Researcher: The target is the sigma 54 modulation protein / S30EA ribosomal protein from Planctomycetaceae.

Target sequence: MRNYDFECVALQTDCSAQTKEFVETQWDQAIDRIDNWIRTVSIYLTDINGPRGGISKRCRIVVHTQSGAPVIVQDTQERISTAITHAIKRAAHTLKRQVAKKRNKKRQPLHSITEPLPEVEAEI

Starting minibinder: NPLPPGEEAAQIMREFGPRVLADAREMIAEGDSPSEILYRLPSFIEIANEAEASDDPEVQDLIRQARALWDEVEAAQ

Predicted starting complex, target first:
């Protein structure tokens, strides 16, 4: 169960329950351990060419965060599953980077964390 | 709720564009790699292109900023 508002909306007809389940599974796997950063997620699935086909299946993701910049990504492909996978990966990467930057601003500089001991760290 | 596609994109630009652009500029100033910036900027450019027909001067200014930033990131690759 998510601790934030989540919706997946098909803006055209014919979005199967299997497709929505795929979105939810992929998103939950991608967002693991950063749920606290998210206030809302909206995922929009669209067929921008409709009956004409082609590279027309779009997944757009809009994320409102607790205190960072909103995350807006989209991807358009021939297949909706590819558009979903790529858009989710971009959103998750961006969100994880925002969380990491917030944590680093509250911590010591990176050299304090990763500096090896001179001779001892020759062996790790 | 259901806005015409170009107006939806224009609304996204107005509501989120300034913060998205500011964040991307901060990433550049902090020396983040182009690959980190490219995870989000191409999507924003696509939305800017969708908003191109807007007659709102604020939206047009945001589109110019997005395109200039895109050119800067591509040159840095």

How does the binder sit?

Modeller: All structures and binding outcomes here are computed, not measured. On binder helix 1, Ile12 and Phe16 cover a patch around target Ile72, Arg19 meets the loop at Gly68, and Glu8, Glu26 and Glu30 pair with target Arg60, Lys105 and Lys101, respectively. Binder helix 2 runs from the target helix bearing His93 and Arg97 to the strands, where binder Glu50 forms salt bridges with Arg58 and Arg60.

Researcher: What does the binder mutation F16H do?

Modeller: Predicted binding is about the same. The smaller, more polar ring still rests against target His64, Pro70 and Ile72, and losing Val62 seems to cost little. The starting design remains the current lead.

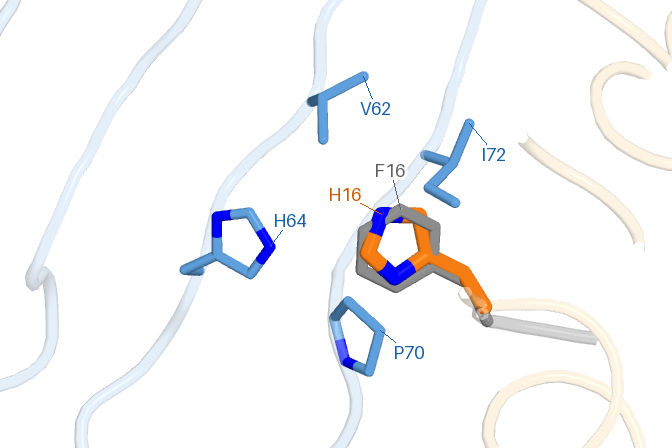
F16H, with the old side chain gray, the new one orange, and target Val62, His64, Pro70 and Ile72 blue. Each close-up shows one of several predicted models, with close polar atoms joined by dashes; only those that persist from model to model count as bonds in the text.

Researcher: And F16H together with F44L and I45V?

Modeller: This variant is a better predicted binder and becomes the current lead. His16 sits as it did alone, and helix 2 positions 44 and 45 have no lasting target contact before or after. They may adjust the binder's own packing, but their effects cannot be separated. Binder Glu46 loses its packing against target Gln74, and binder Arg40 now lies near target Arg97.

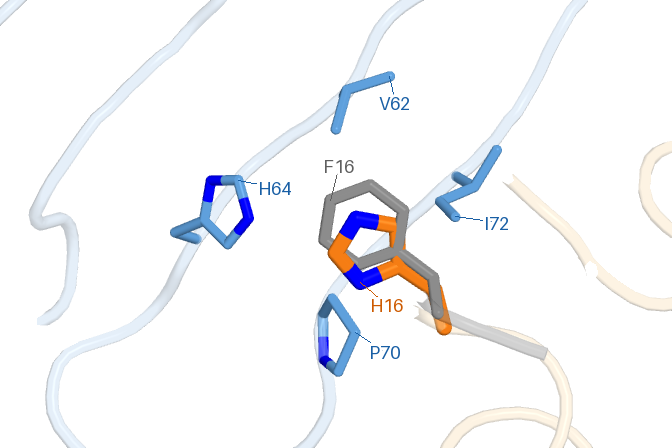
F16H beside target Val62, His64, Pro70 and Ile72.

Researcher: What about R40T, in helix 2?

Modeller: The modelled interface improves greatly, making this the current lead. Threonine keeps arginine's contact with target Thr94 without placing a positive charge beside target Arg97. Relief of that repulsion is the likely reason.

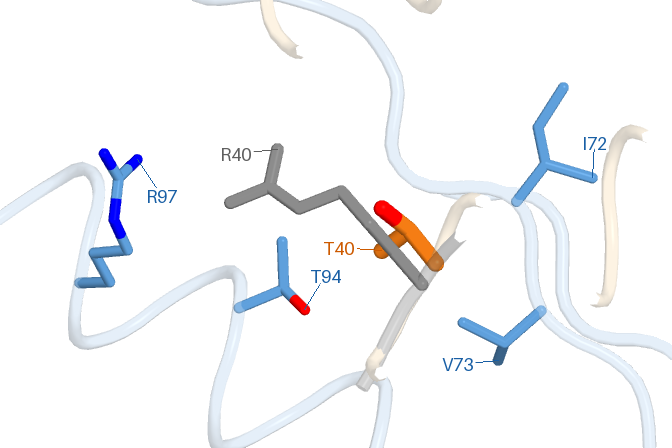
R40T with target Ile72, Val73, Thr94 and Arg97.

Researcher: And E36L, a turn earlier?

Modeller: It is expected to be a much weaker binder and is dropped. Glutamate hydrogen-bonds to target His93 and forms a salt bridge with Arg97. Leucine engages neither, probably suiting this polar surface poorly, and binder Thr40 also loses target Thr94.

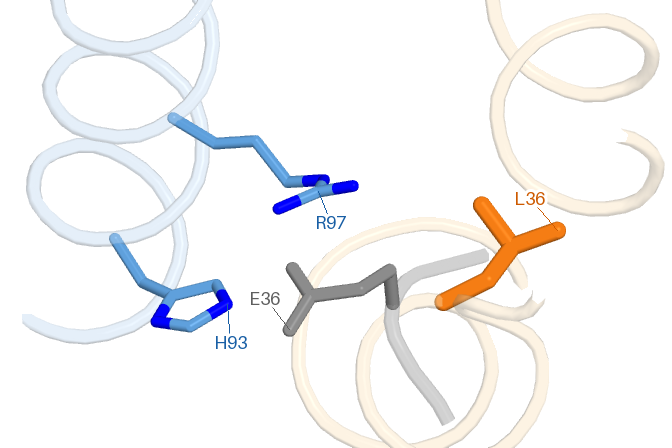
E36L with target His93 and Arg97.

Researcher: How does E36T compare with the current lead?

Modeller: It is a comparable predicted binder, so Glu36 stays. Threonine lacks the hydrogen bond and salt bridge but still touches target His93 and Arg97. New contacts may compensate, including a salt bridge from binder Asp23 to Arg97. A negative charge at 36 thus appears optional.

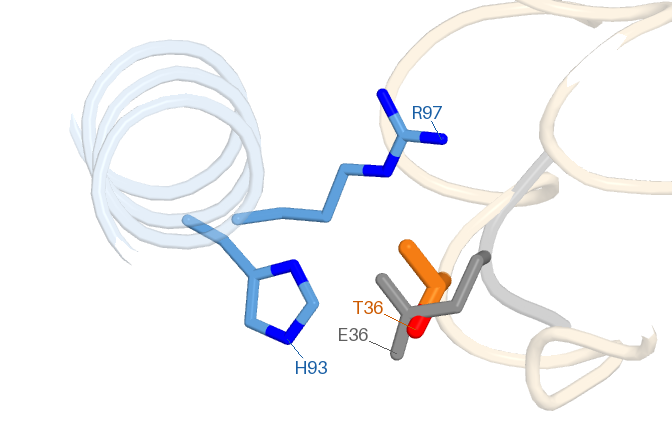
E36T with target His93 and Arg97.

Researcher: What happens with I12L, in helix 1?

Modeller: The modelled interface is about as good, and Ile12 stays. Leucine, equally hydrophobic but differently branched, keeps target Arg60 and gives up Ile72 at little apparent cost.

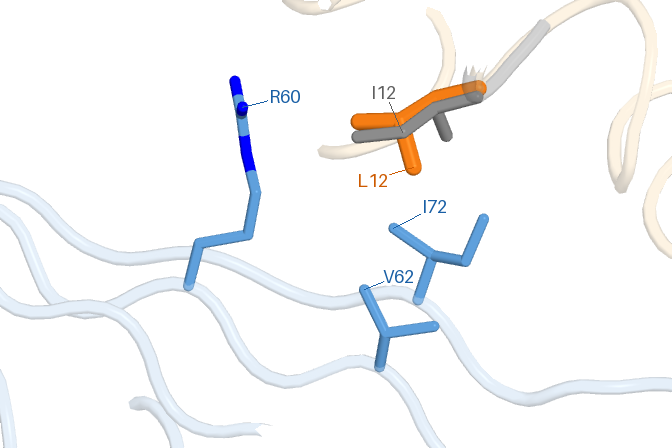
I12L with target Arg60, Val62 and Ile72.

Researcher: And H16Y?

Modeller: Predicted binding hardly changes, so His16 remains. Tyrosine retains target His64, Pro70 and Ile72, reaches Val62 and hydrogen-bonds to His64. This patch seems to accept different rings without rewarding the added contacts.

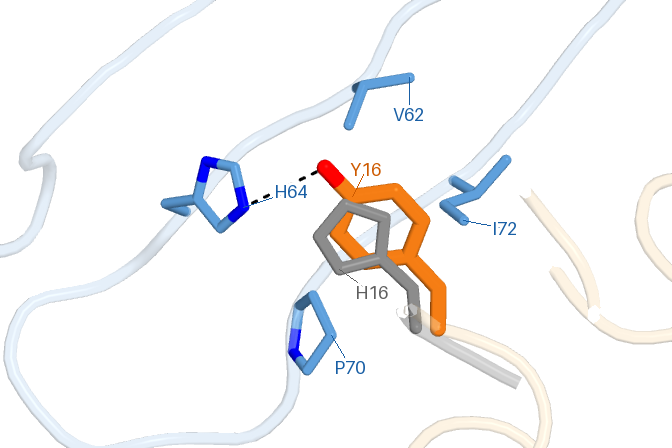
H16Y with target Val62, His64, Pro70 and Ile72.

Researcher: What about E8A, early in helix 1?

Modeller: This variant is expected to be a stronger binder and becomes the current lead. By now Glu8 only grazes target Leu11, Tyr44 and Arg60, and alanine makes no lasting contact. Binder Asp32 also loses its salt bridge to target Arg97, so the contacts do not explain the gain.

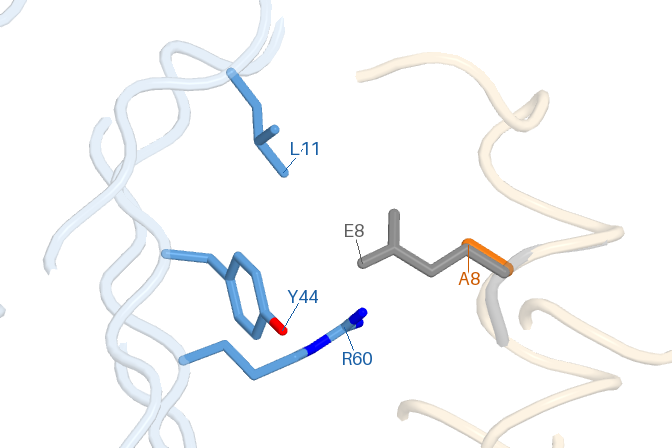
E8A with target Leu11, Tyr44 and Arg60.

Researcher: How do R19V, M27Q and E50T fare together?

Modeller: The modelled interface deteriorates sharply, and none is kept. Val19 cannot make arginine's hydrogen bonds to the backbone of target Ser67 and Gly68. Gln27 trades methionine's contact with target Arg97 for a brush with Lys101, and Thr50 loses the salt bridges to target Arg58 and Arg60. Any of these could contribute.

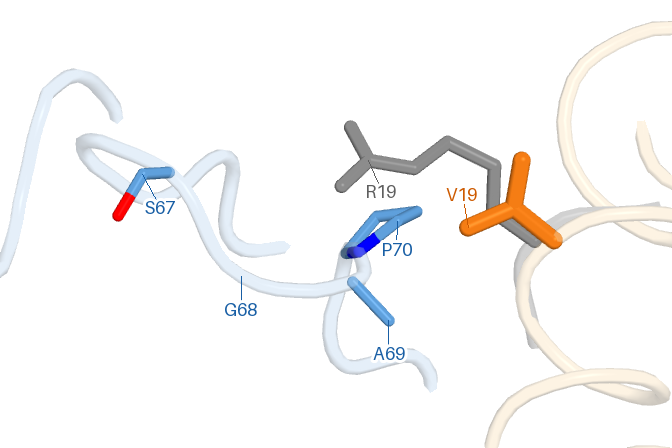
R19V with target Ser67, Gly68, Ala69 and Pro70.

Researcher: And R19Q alone?

Modeller: It is expected to bind about as well, and Arg19 stays. Glutamine touches only target Pro70, suggesting the backbone hydrogen bonds are dispensable, though a new salt bridge between binder Asp32 and target Lys101 may compensate.

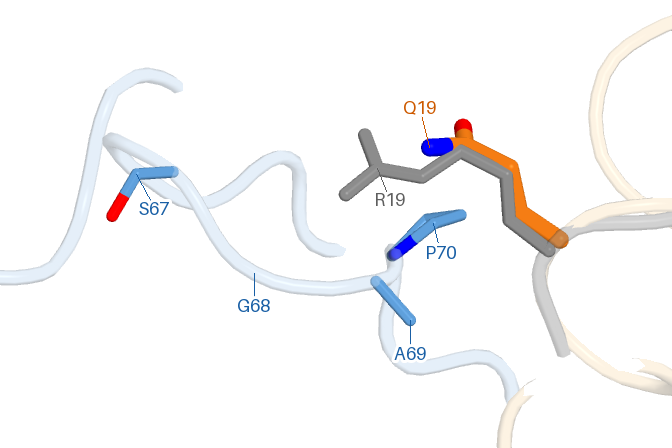
R19Q with target Ser67, Gly68, Ala69 and Pro70.

Researcher: What does E36D do?

Modeller: Predicted binding holds level, leaving the current lead in place. The shorter acid still hydrogen-bonds to target His93 and forms a salt bridge with Arg97, which Glu36 now merely lies against. That fits a preference for polar side chains that engage both.

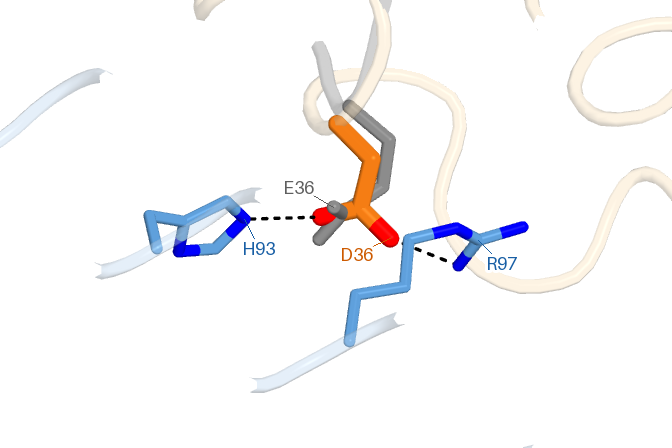
E36D with target His93 and Arg97.

Researcher: And S43Q, midway along helix 2?

Modeller: It is a far poorer predicted binder and is discarded. Like serine, glutamine touches target Val73 and hydrogen-bonds to the backbone of Gln74, but binder Ile47 loses contact with Gln74. The longer side chain may crowd this spot, although the contacts hardly explain so large a drop.

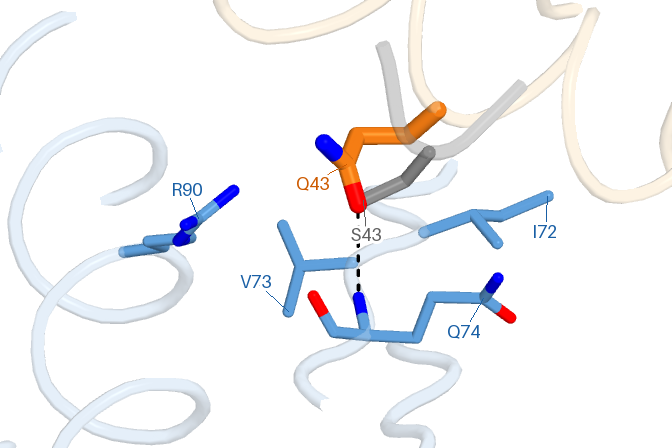
S43Q with target Ile72, Val73, Gln74 and Arg90.

Researcher: What about R19F, S43T and E50S?

Modeller: This variant is expected to be a much weaker binder and is set aside. Thr43 keeps serine's contacts and adds others, including a hydrogen bond to target Arg90. However, Phe19 retains only target Pro70, and Ser50 loses target Arg58 and Arg60. Since R19Q is tolerated, I suspect the lost acid, but no variant isolates it.

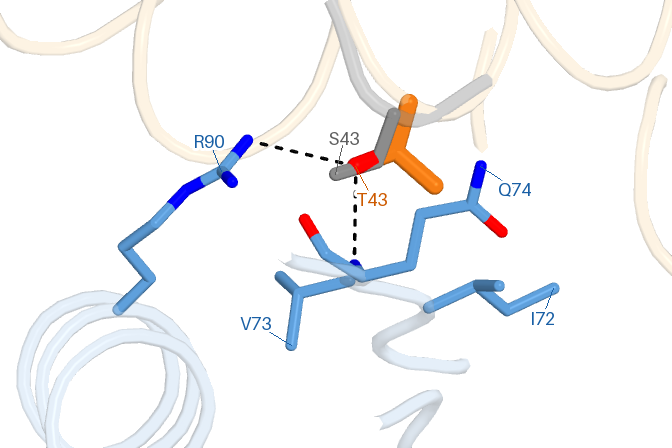
S43T with target Ile72, Val73, Gln74 and Arg90.

Researcher: And N1K, E26L and E50R?

Modeller: The result is a far poorer predicted binder and is not kept. It cannot be placed reliably, so its contacts are unknown. In the current lead, terminal Asn1 skims target Leu11, Glu26 pairs with target Lys101 and Lys105, and Glu50 with target Arg58 and Arg60. Removing acids and adding positive charge plausibly works against this basic surface.

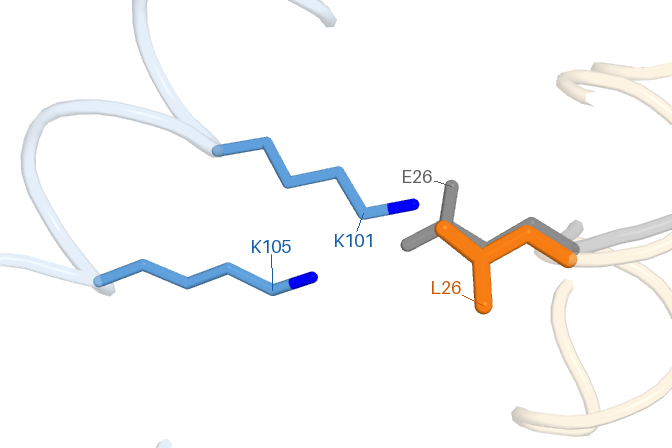
E26L with target Lys101 and Lys105, the variant laid onto the earlier design's pose.

Researcher: What does E30M do, late in helix 1?

Modeller: The modelled interface neither improves nor deteriorates appreciably, and Glu30 stays. Methionine loses the salt bridge to target Lys101 and finds no steady partner. That pairing may be redundant, since binder Glu26 also reaches Lys101.

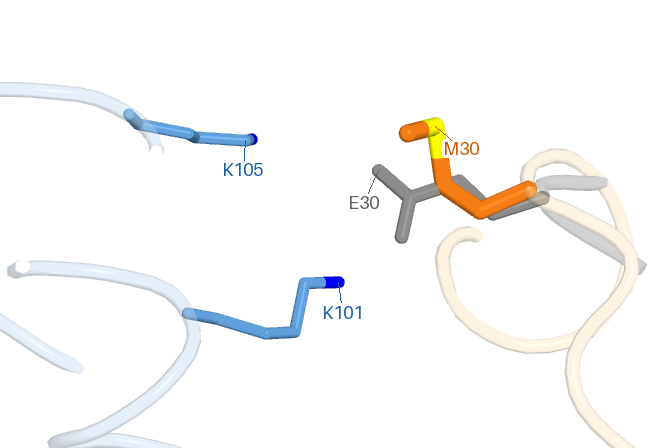
E30M with target Lys101 and Lys105.

Researcher: How about H16I, R19S and V20Y, all in helix 1?

Modeller: The modelled interface deteriorates greatly, so the current lead stands. Ile16 loses target His64, and Ser19 lets go of the target loop. Where Val20 rests on target Pro70, Tyr20 hydrogen-bonds to the backbone of Ile72. The binder shifts, perhaps to accommodate tyrosine's bulk, but no single mutation can be blamed.

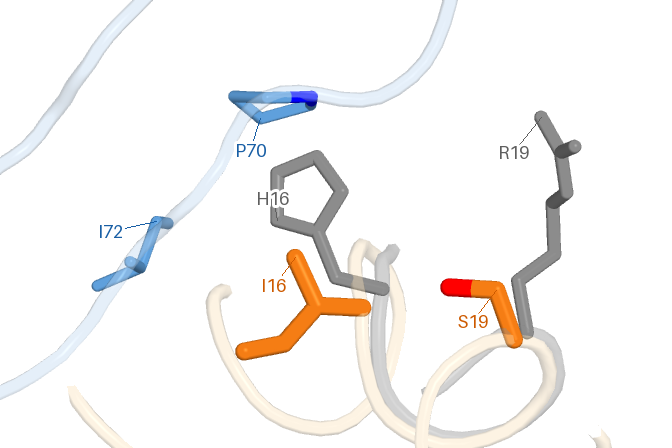
H16I and R19S with target Pro70 and Ile72, the old binder laid onto the new pose.

Researcher: And E36D, I47K and E50F, in helix 2?

Modeller: This is expected to be a far weaker binder and is dropped. Its placement is too uncertain to assign contacts. E36D alone is tolerated, which points toward the other mutations. Lysine brings positive charge where Ile47 lies against target Arg60 and Gln74, and phenylalanine cannot replace Glu50's salt bridges.

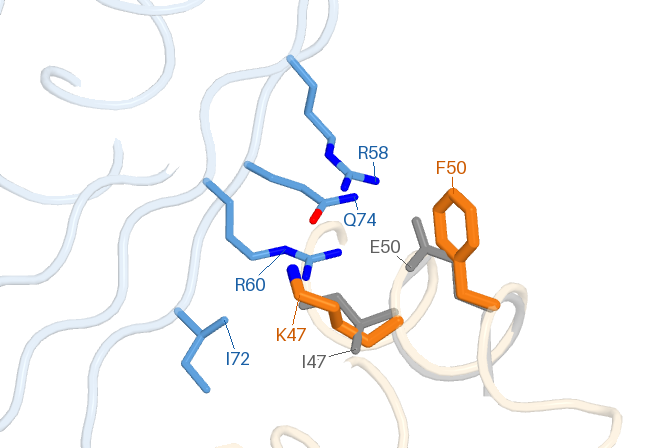
I47K and E50F with target Arg58, Arg60, Ile72 and Gln74, the variant laid onto the earlier design's pose.

Researcher: What about H16E, E36K and E46S?

Modeller: It is a much poorer predicted binder and is not carried forward. The pose moves, with Glu16 holding target His64 and gaining Val62 but leaving Pro70 and Ile72. Lys36 loses target His93 and Arg97, possibly through repulsion, while Ser46 preserves the hydrogen bond to target Gln74. Their individual effects remain unresolved.

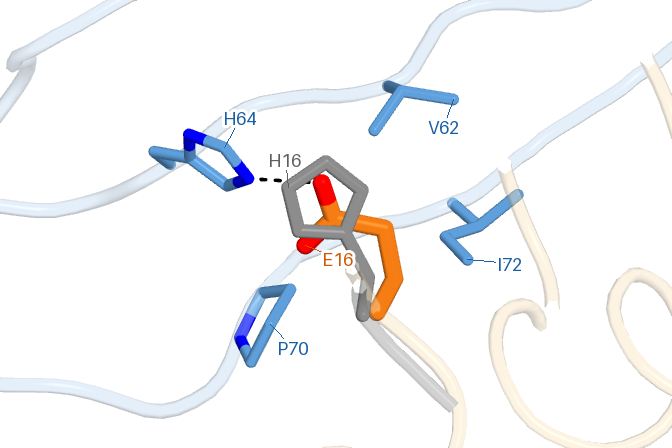
H16E with target Val62, His64, Pro70 and Ile72, the old binder laid onto the new pose.

Researcher: Which design is best overall?

Modeller: The one carrying E8A, F16H, R40T, F44L and I45V. It is a far better predicted binder than the start, with a confidently modelled interface.

Its sequence: NPLPPGEAAAQIMREHGPRVLADAREMIAEGDSPSEILYTLPSLVEIANEAEASDDPEVQDLIRQARALWDEVEAAQ

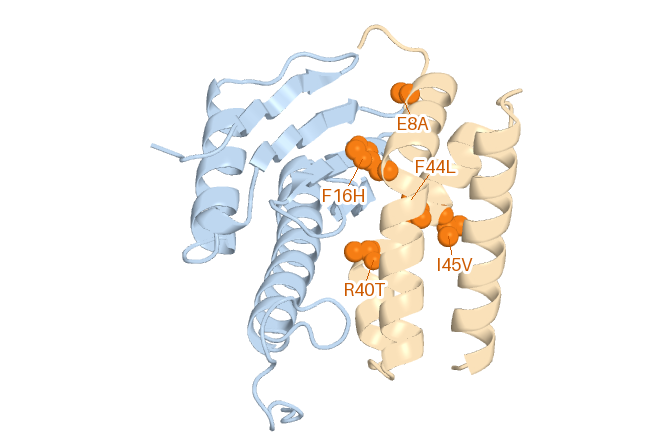
The final complex, with the target pale blue, the binder pale orange, and side chains that differ from the start as orange spheres.

Researcher: What does this target want from a binder?

Modeller: The predictions favor acids facing its basic residues, around a hydrophobic patch. On binder helix 1, that means an aliphatic side chain at 12 and a ring at 16 near target Ile72, with Glu26 facing the target's lysines. Alanine suits position 8, while 19 and 30 tolerate some change.

On helix 2, they favor glutamate, aspartate or threonine at 36, neutral threonine at 40, and small serine at 43. Leu44 and Val45 appear to help without steady target contact. Hydrophobic Ile47 and acidic Glu50 look worth keeping beside target Arg60, although that evidence comes only from combined mutations. The predictions argue against leucine at 36, glutamine at 43, and positive charge near target Arg97 or, less certainly, Arg58 and Arg60.